# Minibinder variants against a Bacillaceae carbonic anhydrase

Target, carbonic anhydrase from Bacillaceae: MKNLLFVHRNIANQVPTDDESFSASLFYALRHLNVNVIVFKGHTDCGGVKAAWSGNNEEELRGWIDKVRKNLPDHNLLKDVSMDELTRENVLSQVKQLQQHPIYKKYGQGVQMIGCLFHVESGELERVYPL

Starting binder: MRYFLPNASARSPEERETARRQVAEFARESGVTDITPEQIAALAEELSRANPEREILLPDGEDDSPLGPVSSIAFRRRR

A model of the two together, with the target as the first chain:
Amino acid sequence: MKNLLFVHRNIANQVPTDDESFSASLFYALRHLNVNVIVFKGHTDCGGVKAAWSGNNEEELRGWIDKVRKNLPDHNLLKDVSMDELTRENVLSQVKQLQQHPIYKKYGQGVQMIGCLFHVESGELERVYPL
Amino acid sequence: MRYFLPNASARSPEERETARRQVAEFARESGVTDITPEQIAALAEELSRANPEREILLPDGEDDSPLGPVSSIAFRRRR
Repeated sequence: MKNLLFVHRNIANQVPTDDESFSASLFYALRHLNVNVIVFKGHTDCGGVKAAWSGNNEEELRGWIDKVRKNLPDHNLLKDVSMDELTRENVLSQVKQLQQHPIYKKYGQGVQMIGCLFHVESGELERVYPL
Repeated sequence: MRYFLPNASARSPEERETARRQVAEFARESGVTDITPEQIAALAEELSRANPEREILLPDGEDDSPLGPVSSIAFRRRR
């Protein structure tokens, strides 16, 4: 009804260890809100994933887009990958990255992660993690 | 595994119940237990958002601005 979810939003749902906004949010959720499940949600037609894959280098976005690109598959290994596949991979990469996040490792014991992709064109929610 | 969340922009009572059942199944198949009906409903609303930034930038948009760079990481609060 009221604040049943604590939601952190950023471009392409990144979980960087070097970002104070995300790190503080994660700490607060785990230590003070006693959350028990973390849900990663991506969506098809994601502008952040598109920008990272196409090489958008606008100065104001460069640092963030580089974070997104670093977690996508090697461009040389996937010639005809779809944006949907890339977005799915981004969700999986963020799950794996959060599993190794120092704050999650310290305070996230027993906290389950799940991941999904919302297909904006069809209204279908796809389970991505656990596999 | 795909779960249909009908008519995300405007739901009838029946469509809301369908979305809740689908999200409950998603949570259950993902191994999530101990989740209340109210949390399922809140999650159904959050997971079906096509353009999260539309709430900030396009308050009356009905359809089709499908492009957004923003995605959500939701932390379910314990009751």

Every structure and binding effect described here was predicted by computation, not measured.

## The binder's two strands

The first variant was R2Q+L43V+R77E+R78F. Binder Arg2 formed salt bridges with target Glu124 and Glu126, and binder Arg77 hydrogen-bonded to the backbone of target Asn3 and Leu4. Binder Leu43 and Arg78 only grazed the target. The modelled interaction got much weaker, and the starting binder remained the baseline. No reliable pose emerged, though losing the salt bridges may have contributed.

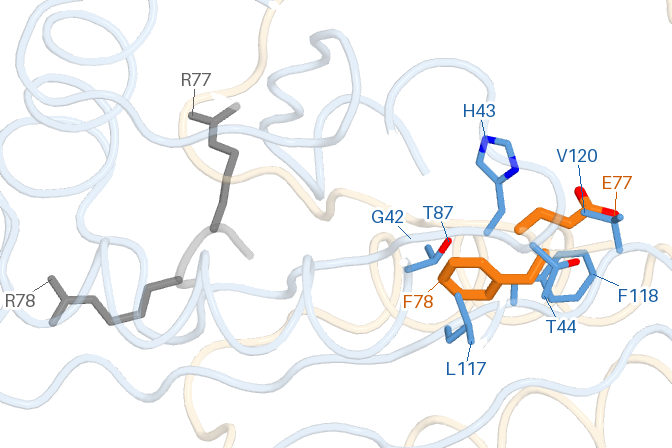
R77E+R78F overlaid on the baseline pose with target His43, Thr44 and Phe118, showing old side chains in gray, new ones in orange and target residues in blue. Throughout, dashed lines are the polar contacts of just the one model drawn; some don't hold up in repeat predictions, and the text doesn't count them.

In L5Q+F26S+P66H+F75W, binder Leu5 had rested on target Phe118 and Leu125, and binder Phe26 on target Ile114, Cys116, Leu125 and Arg127. Binder Phe75 had lain among target Phe6, Leu26, Ala29, Val35 and Ile38, while binder Pro66 had no lasting contact. The predicted effect was strongly negative, and the variant was dropped. Its placement was uncertain, but polar replacements at 5 and 26 plausibly removed useful hydrophobic packing.

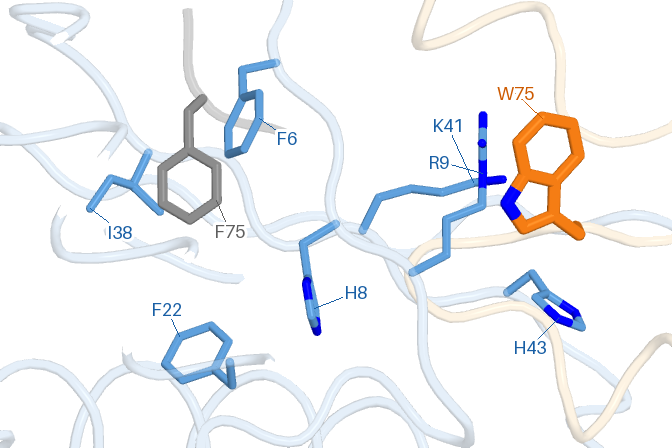
F75W overlaid on the baseline pose, with target Phe6, Phe22 and Ile38.

A74P changed a residue in the binder's second strand whose backbone paired with target Val39. Predicted binding was essentially unchanged, and the baseline kept alanine. The proline lost that hydrogen bond but touched target Phe6, Val35 and Ile38, so packing may have offset the loss.

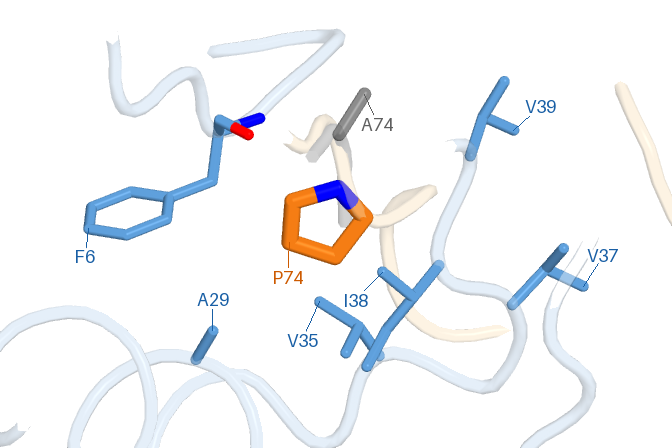
A74P with target Phe6, Val35, Ile38 and Val39, the old binder overlaid on the new pose.

R2L replaced the arginine that lay against target His119 and paired with target Glu124 and Glu126. This mutation alone was predicted to diminish binding sharply and was not kept. No dependable pose was found. Leucine cannot form salt bridges, so the positive charge probably mattered, despite target Arg88 nearby.

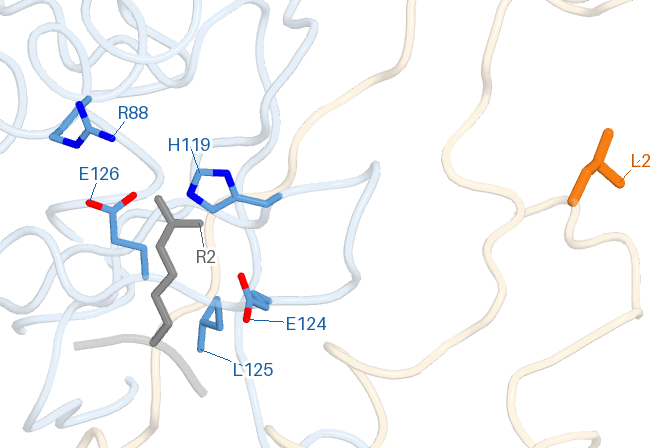
R2L overlaid on the baseline pose, with target His119, Glu124 and Glu126.

Next came Y3A+D34E+R77Q. Binder Tyr3 packed and backbone-paired with target Leu125, binder Asp34 brushed target Asn36, and binder Arg77 held target Asn3 and Leu4. The baseline stayed, as the modelled interaction got far weaker. Without a credible pose, lost packing at position 3 was only one possible cause.

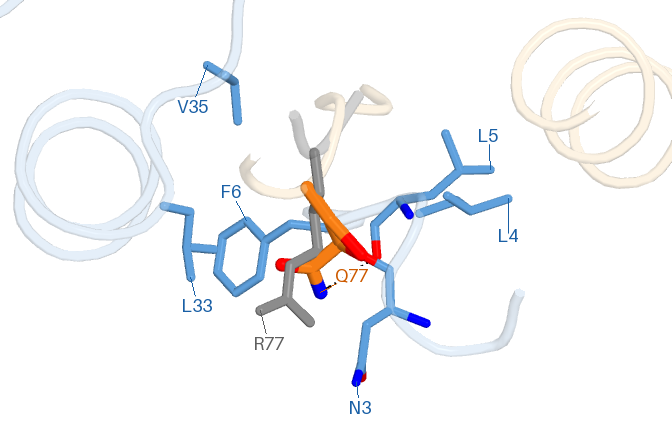
R77Q with target Asn3, Leu4 and Leu5.

## The helices and neighbouring strands

L47Y altered a leucine in the binder's second helix that sat against target Lys41, Cys116 and Leu125. Its predicted effect was severely negative, so leucine stayed. The complex could not be modelled with confidence. A rigid ring with a hydroxyl may have been too large or too polar for this site.

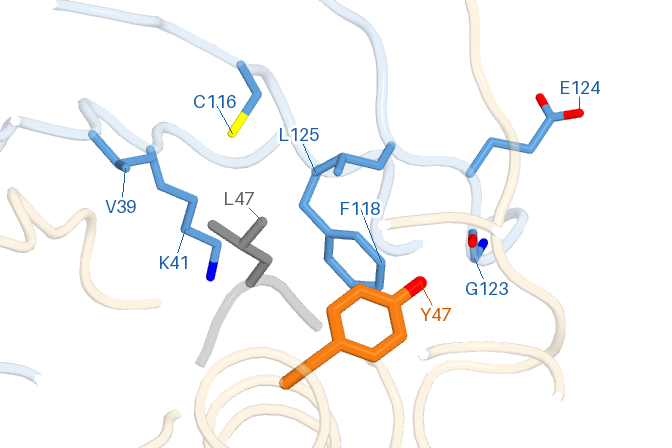
L47Y overlaid on the baseline pose, with target Lys41, Cys116 and Leu125.

F26M+E38P+L47F+R49Q changed the packing residues Phe26 and Leu47 of the binder. It also replaced binder Glu38, which skimmed target Met1 and Leu4, and binder Arg49, which lay near target Arg9 and hydrogen-bonded to target Lys41. The set was predicted to diminish binding greatly and was discarded. No trustworthy pose resulted. Another ring at 47 may have crowded the site, although the other mutations could also have been responsible.

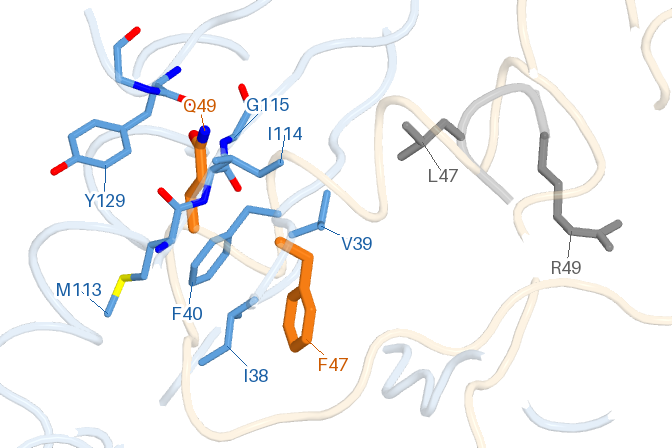
L47F+R49Q overlaid on the baseline pose, with target Val39, Phe40 and Ile114.

M1W+S71N+A74L+R77K involved residues that made backbone hydrogen bonds: binder Met1 with target Arg127, Ser71 with target Asn10, Ala74 with target Val39, and Arg77 with target Leu4. The modelled interaction became much weaker, leaving the baseline in place. With the pose unresolved, the contacts offered no explanation.

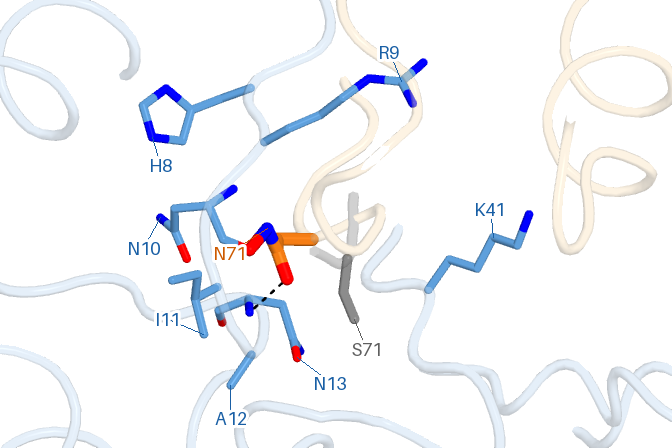
S71N with target Asn10, Ala12 and Asn13.

In Y3G+S48F+V70Y+I73Y, binder Tyr3 had touched target Leu125, and binder Ser48 target Phe118. Binder Val70 had hydrogen-bonded to target His43, and binder Ile73 had paired with target His8 and touched target Asn13. The predicted effect was heavily negative, and nothing was carried forward. No firm pose formed. Glycine may have loosened the first strand, or the added rings may have clashed.

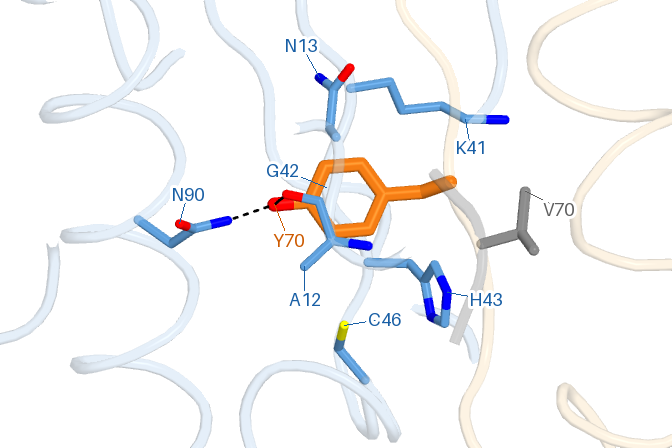
V70Y with target Asn13, Lys41 and His43.

L5Q+S30I+F75W revisited binder Leu5, beside target Phe118 and Leu125, and binder Phe75, in the pocket around target Phe6. It also changed binder Ser30, which touched target Ile114. This variant was predicted to diminish binding steeply and was set aside, again without a reliable pose. L5Q and F75W had now been unfavourable together twice, but neither was tested alone.

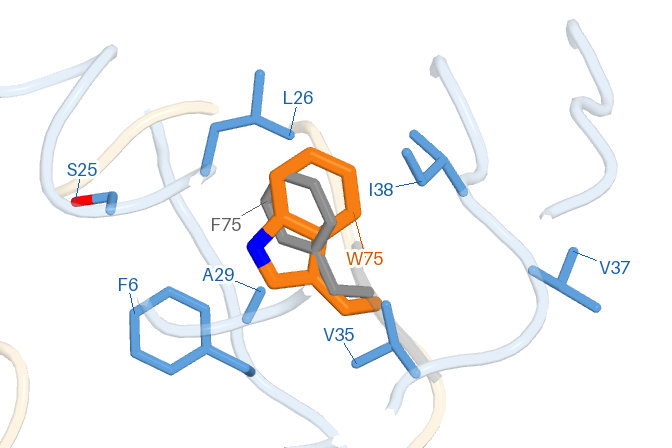
F75W with target Phe6, Leu26, Val35 and Ile38.

## The second strand and its flanks

L67A+G68R+A74I changed binder Leu67, which had no stable contact, binder Gly68, which grazed target His43, and binder Ala74, paired with target Val39. The modelled interaction got stronger, and this variant became the baseline. Binder Ile74 kept the backbone pairing and packed against target Leu5 and Val39, while binder Ala67 and Arg68 made no lasting contact. Isoleucine suits strands and hydrophobic neighbours, making it a plausible contributor, though it was not isolated.

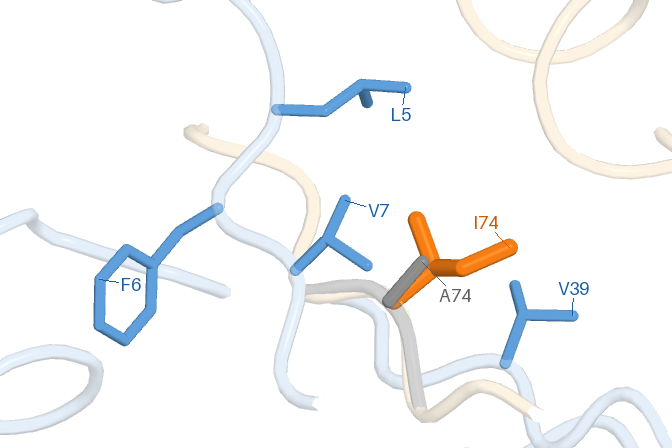
A74I with target Leu5, Val7 and Val39.

F26W+D34E+E38R+S71Y followed. Binder Phe26 covered the patch around target Ile114, and binder Asp34 barely reached target Asn36. Binder Glu38 lay on target Leu4, and binder Ser71 on target Ala12 and Asn13. A large negative effect was predicted, and the baseline held. The pose was unreliable, so crowding by the larger rings remained a guess.

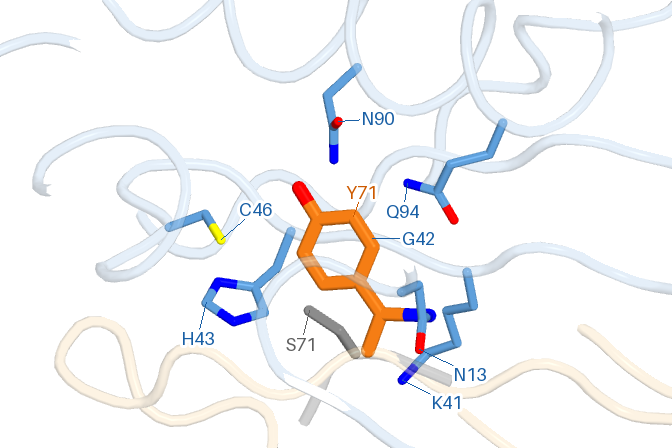
S71Y with target Asn13, His43 and Cys46.

R76L replaced a binder arginine that packed on target Leu5 and Val37, backbone-paired with target Asn36 and Val37, and made a further hydrogen bond to Asn36. It was predicted to boost binding and joined the baseline. Leucine gave up that further bond but kept the packing and pairing. Binder Asp34 and Gln39 now bonded to target Asn36, and binder Thr33 to target Gln112. An uncharged side chain probably suited the hydrophobic neighbours better.

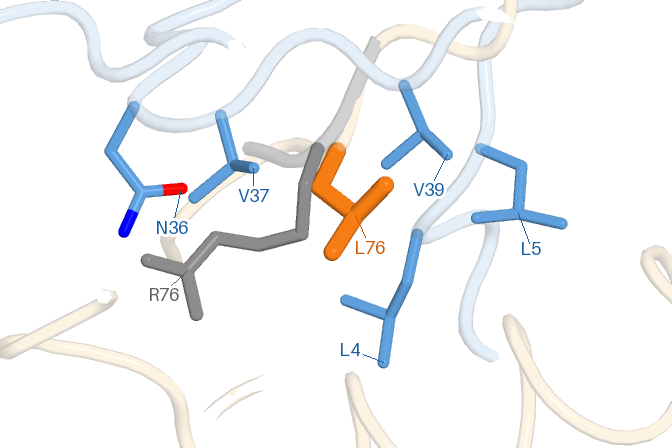
R76L with target Leu5, Asn36 and Val37.

In L47E+R68Q+I73V, binder Leu47 had contacted target Lys41 and Leu125, and binder Arg68 had no steady partner. Binder Ile73 had packed against target His8, Asn13, Phe22 and Phe40. The modelled interaction got far weaker, and the mutations were dropped. Binder Glu47 gained a salt bridge with target Lys41 but lost target Leu125, as did binder Tyr3's side chain. Binder Val73 no longer packed on target His8 or Phe22. The new charge pair apparently did not repay the lost packing.

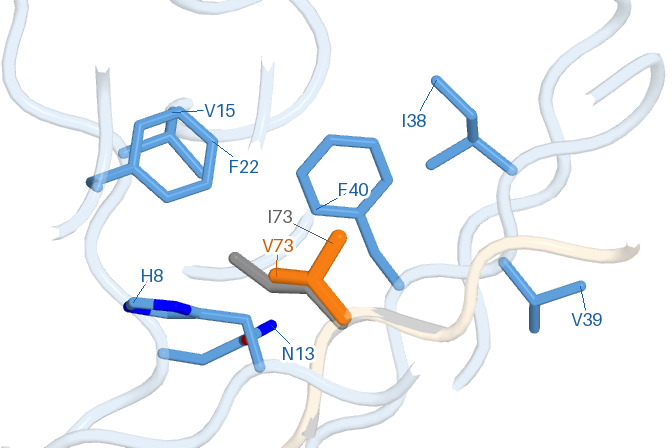
I73V with target His8, Asn13, Phe22 and Phe40.

F26L+S71V+I74P changed binder Phe26 on the target's Ile114 patch, binder Ser71, then hydrogen-bonded to target His43, and binder Ile74, which touched target Leu5 and paired with Val39. The predicted effect was negative, so the baseline stood. Binder Leu26 lost target Cys116 and Leu125, and binder Pro74 packed on target Val39 instead of Leu5. Binder Val71 traded the His43 bond for backbone pairing with target Asn10. Reduced hydrophobic coverage was a possible cause.

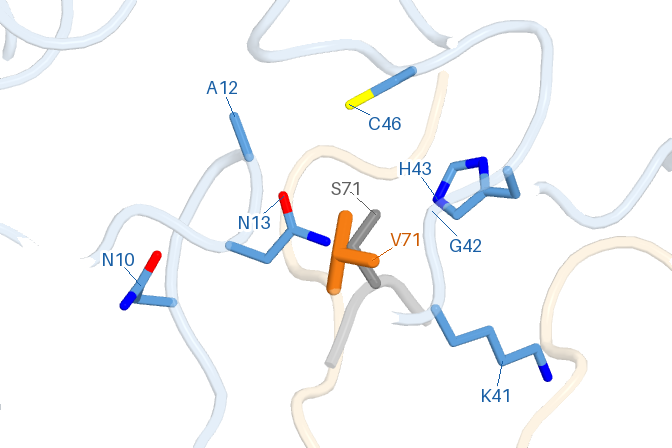
S71V with target Asn10, Asn13, Gly42 and His43.

R54W+I74V+L76D replaced binder Arg54, which had no persistent contact, and binder Ile74 and Leu76, which both packed on target Leu5 and paired with the target's strand. The variant was predicted to diminish binding drastically and was not adopted. The pose shifted, leaving all the new residues with only glancing contacts. Placing aspartate's charge beside target Leu5 and Val37 was a likely cost, consistent with the earlier gain from leucine.

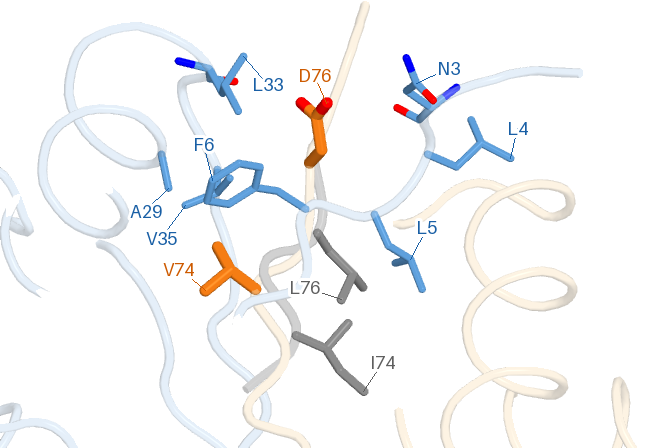
I74V+L76D with target Leu4, Leu5, Phe6 and Val35.

## The loop before the second strand and the chain ends

In R68K+F75M+R79G, binder Arg68 had lacked a partner, binder Phe75 had filled the pocket around target Phe6, and binder Arg79 had grazed target Leu4 and Asn34. The predicted effect was about neutral, and the baseline was retained. Binder Lys68 formed a salt bridge with target Asp45, while binder Met75 kept target Phe6, Val35 and Ile38 but lost Leu26 and Ala29. The gain and loss may have cancelled.

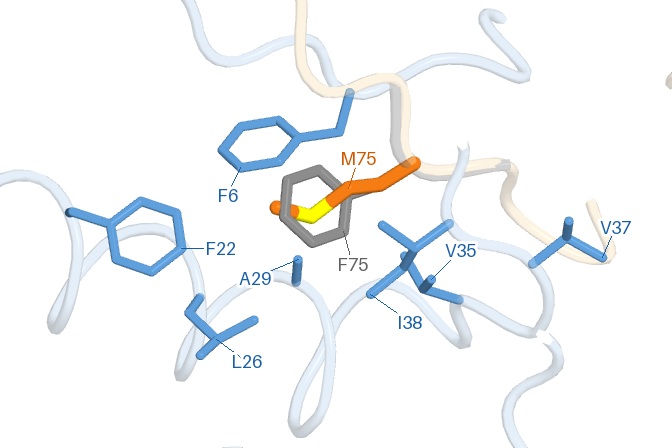
F75M with target Phe6, Leu26, Ala29, Val35 and Ile38.

M1Q+R68G+P69F+R79Q changed binder Met1, backbone-paired with target Arg127, and binder Pro69, which rested on target His43 and Val120. Binder Arg68 and Arg79 had little or no contact. The modelled interaction got stronger, making this variant the baseline. Binder Gly68 hydrogen-bonded to target His43 and Gly47. Binder Phe69 packed on target Ile11, Gly47 and Gly48 and backbone-paired with target Ala12, while both glutamines only brushed the target. Glycine's flexibility may have let the loop settle and seat the ring, though no mutation was tested separately.

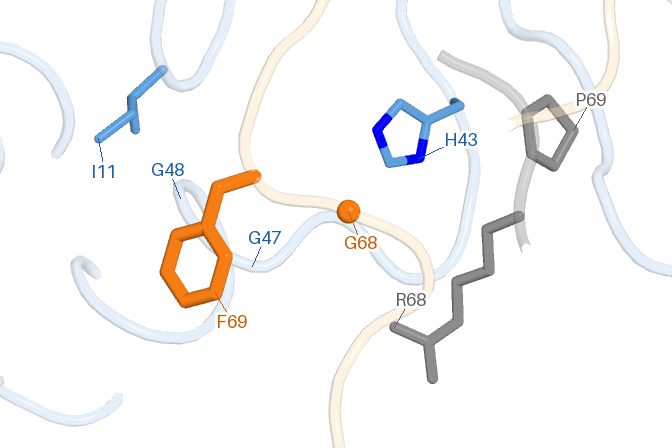
R68G+P69F with target Ile11, His43, Gly47 and Gly48, the old binder overlaid on the new pose.

## The whole interface

The best design overall carried M1Q+L67A+P69F+A74I+R76L+R79Q, with position 68 back at glycine. Its interface was modelled confidently, and its predicted binding was far stronger than the starting binder's.

Final binder: QRYFLPNASARSPEERETARRQVAEFARESGVTDITPEQIAALAEELSRANPEREILLPDGEDDSPAGFVSSIIFLRRQ

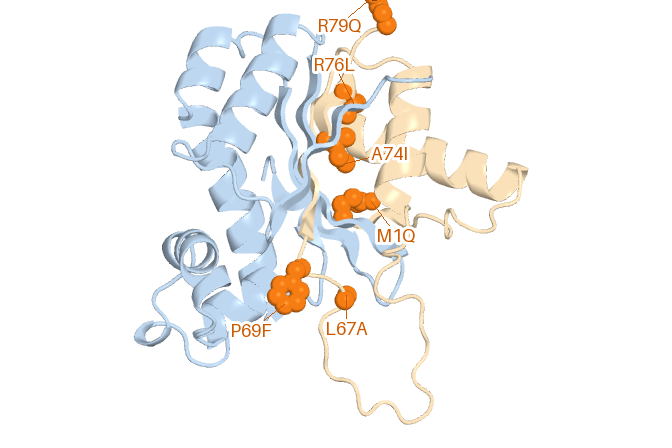
The final complex, with the target in pale blue, the binder in pale orange and side chains that differ from the start as orange spheres.

The predictions favored a binder whose second strand paired with the target's backbone and presented hydrophobic side chains. Leu76 against target Leu5 and Val37 had the clearest support, with Ile73, Ile74 and Phe75 packing alongside it. Methionine at 75 was tolerated in one combination. In the preceding loop, the favored arrangement was a flexible Gly68 next to an aromatic Phe69 near target Ile11.

Elsewhere, the models favored keeping binder Arg2 beside target Glu124 and Glu126, and binder Leu47 against target Lys41 and Leu125. Binder Tyr3, Leu5 and Phe26 also covered target Leu125, and every variant altering them was predicted to bind less well, though always with other mutations present. The predictions argued most directly against leucine at 2 and tyrosine at 47. From combined mutations, they also cautioned against acidic residues at 47 or 76, and against trading hydrophobic packing for a new salt bridge.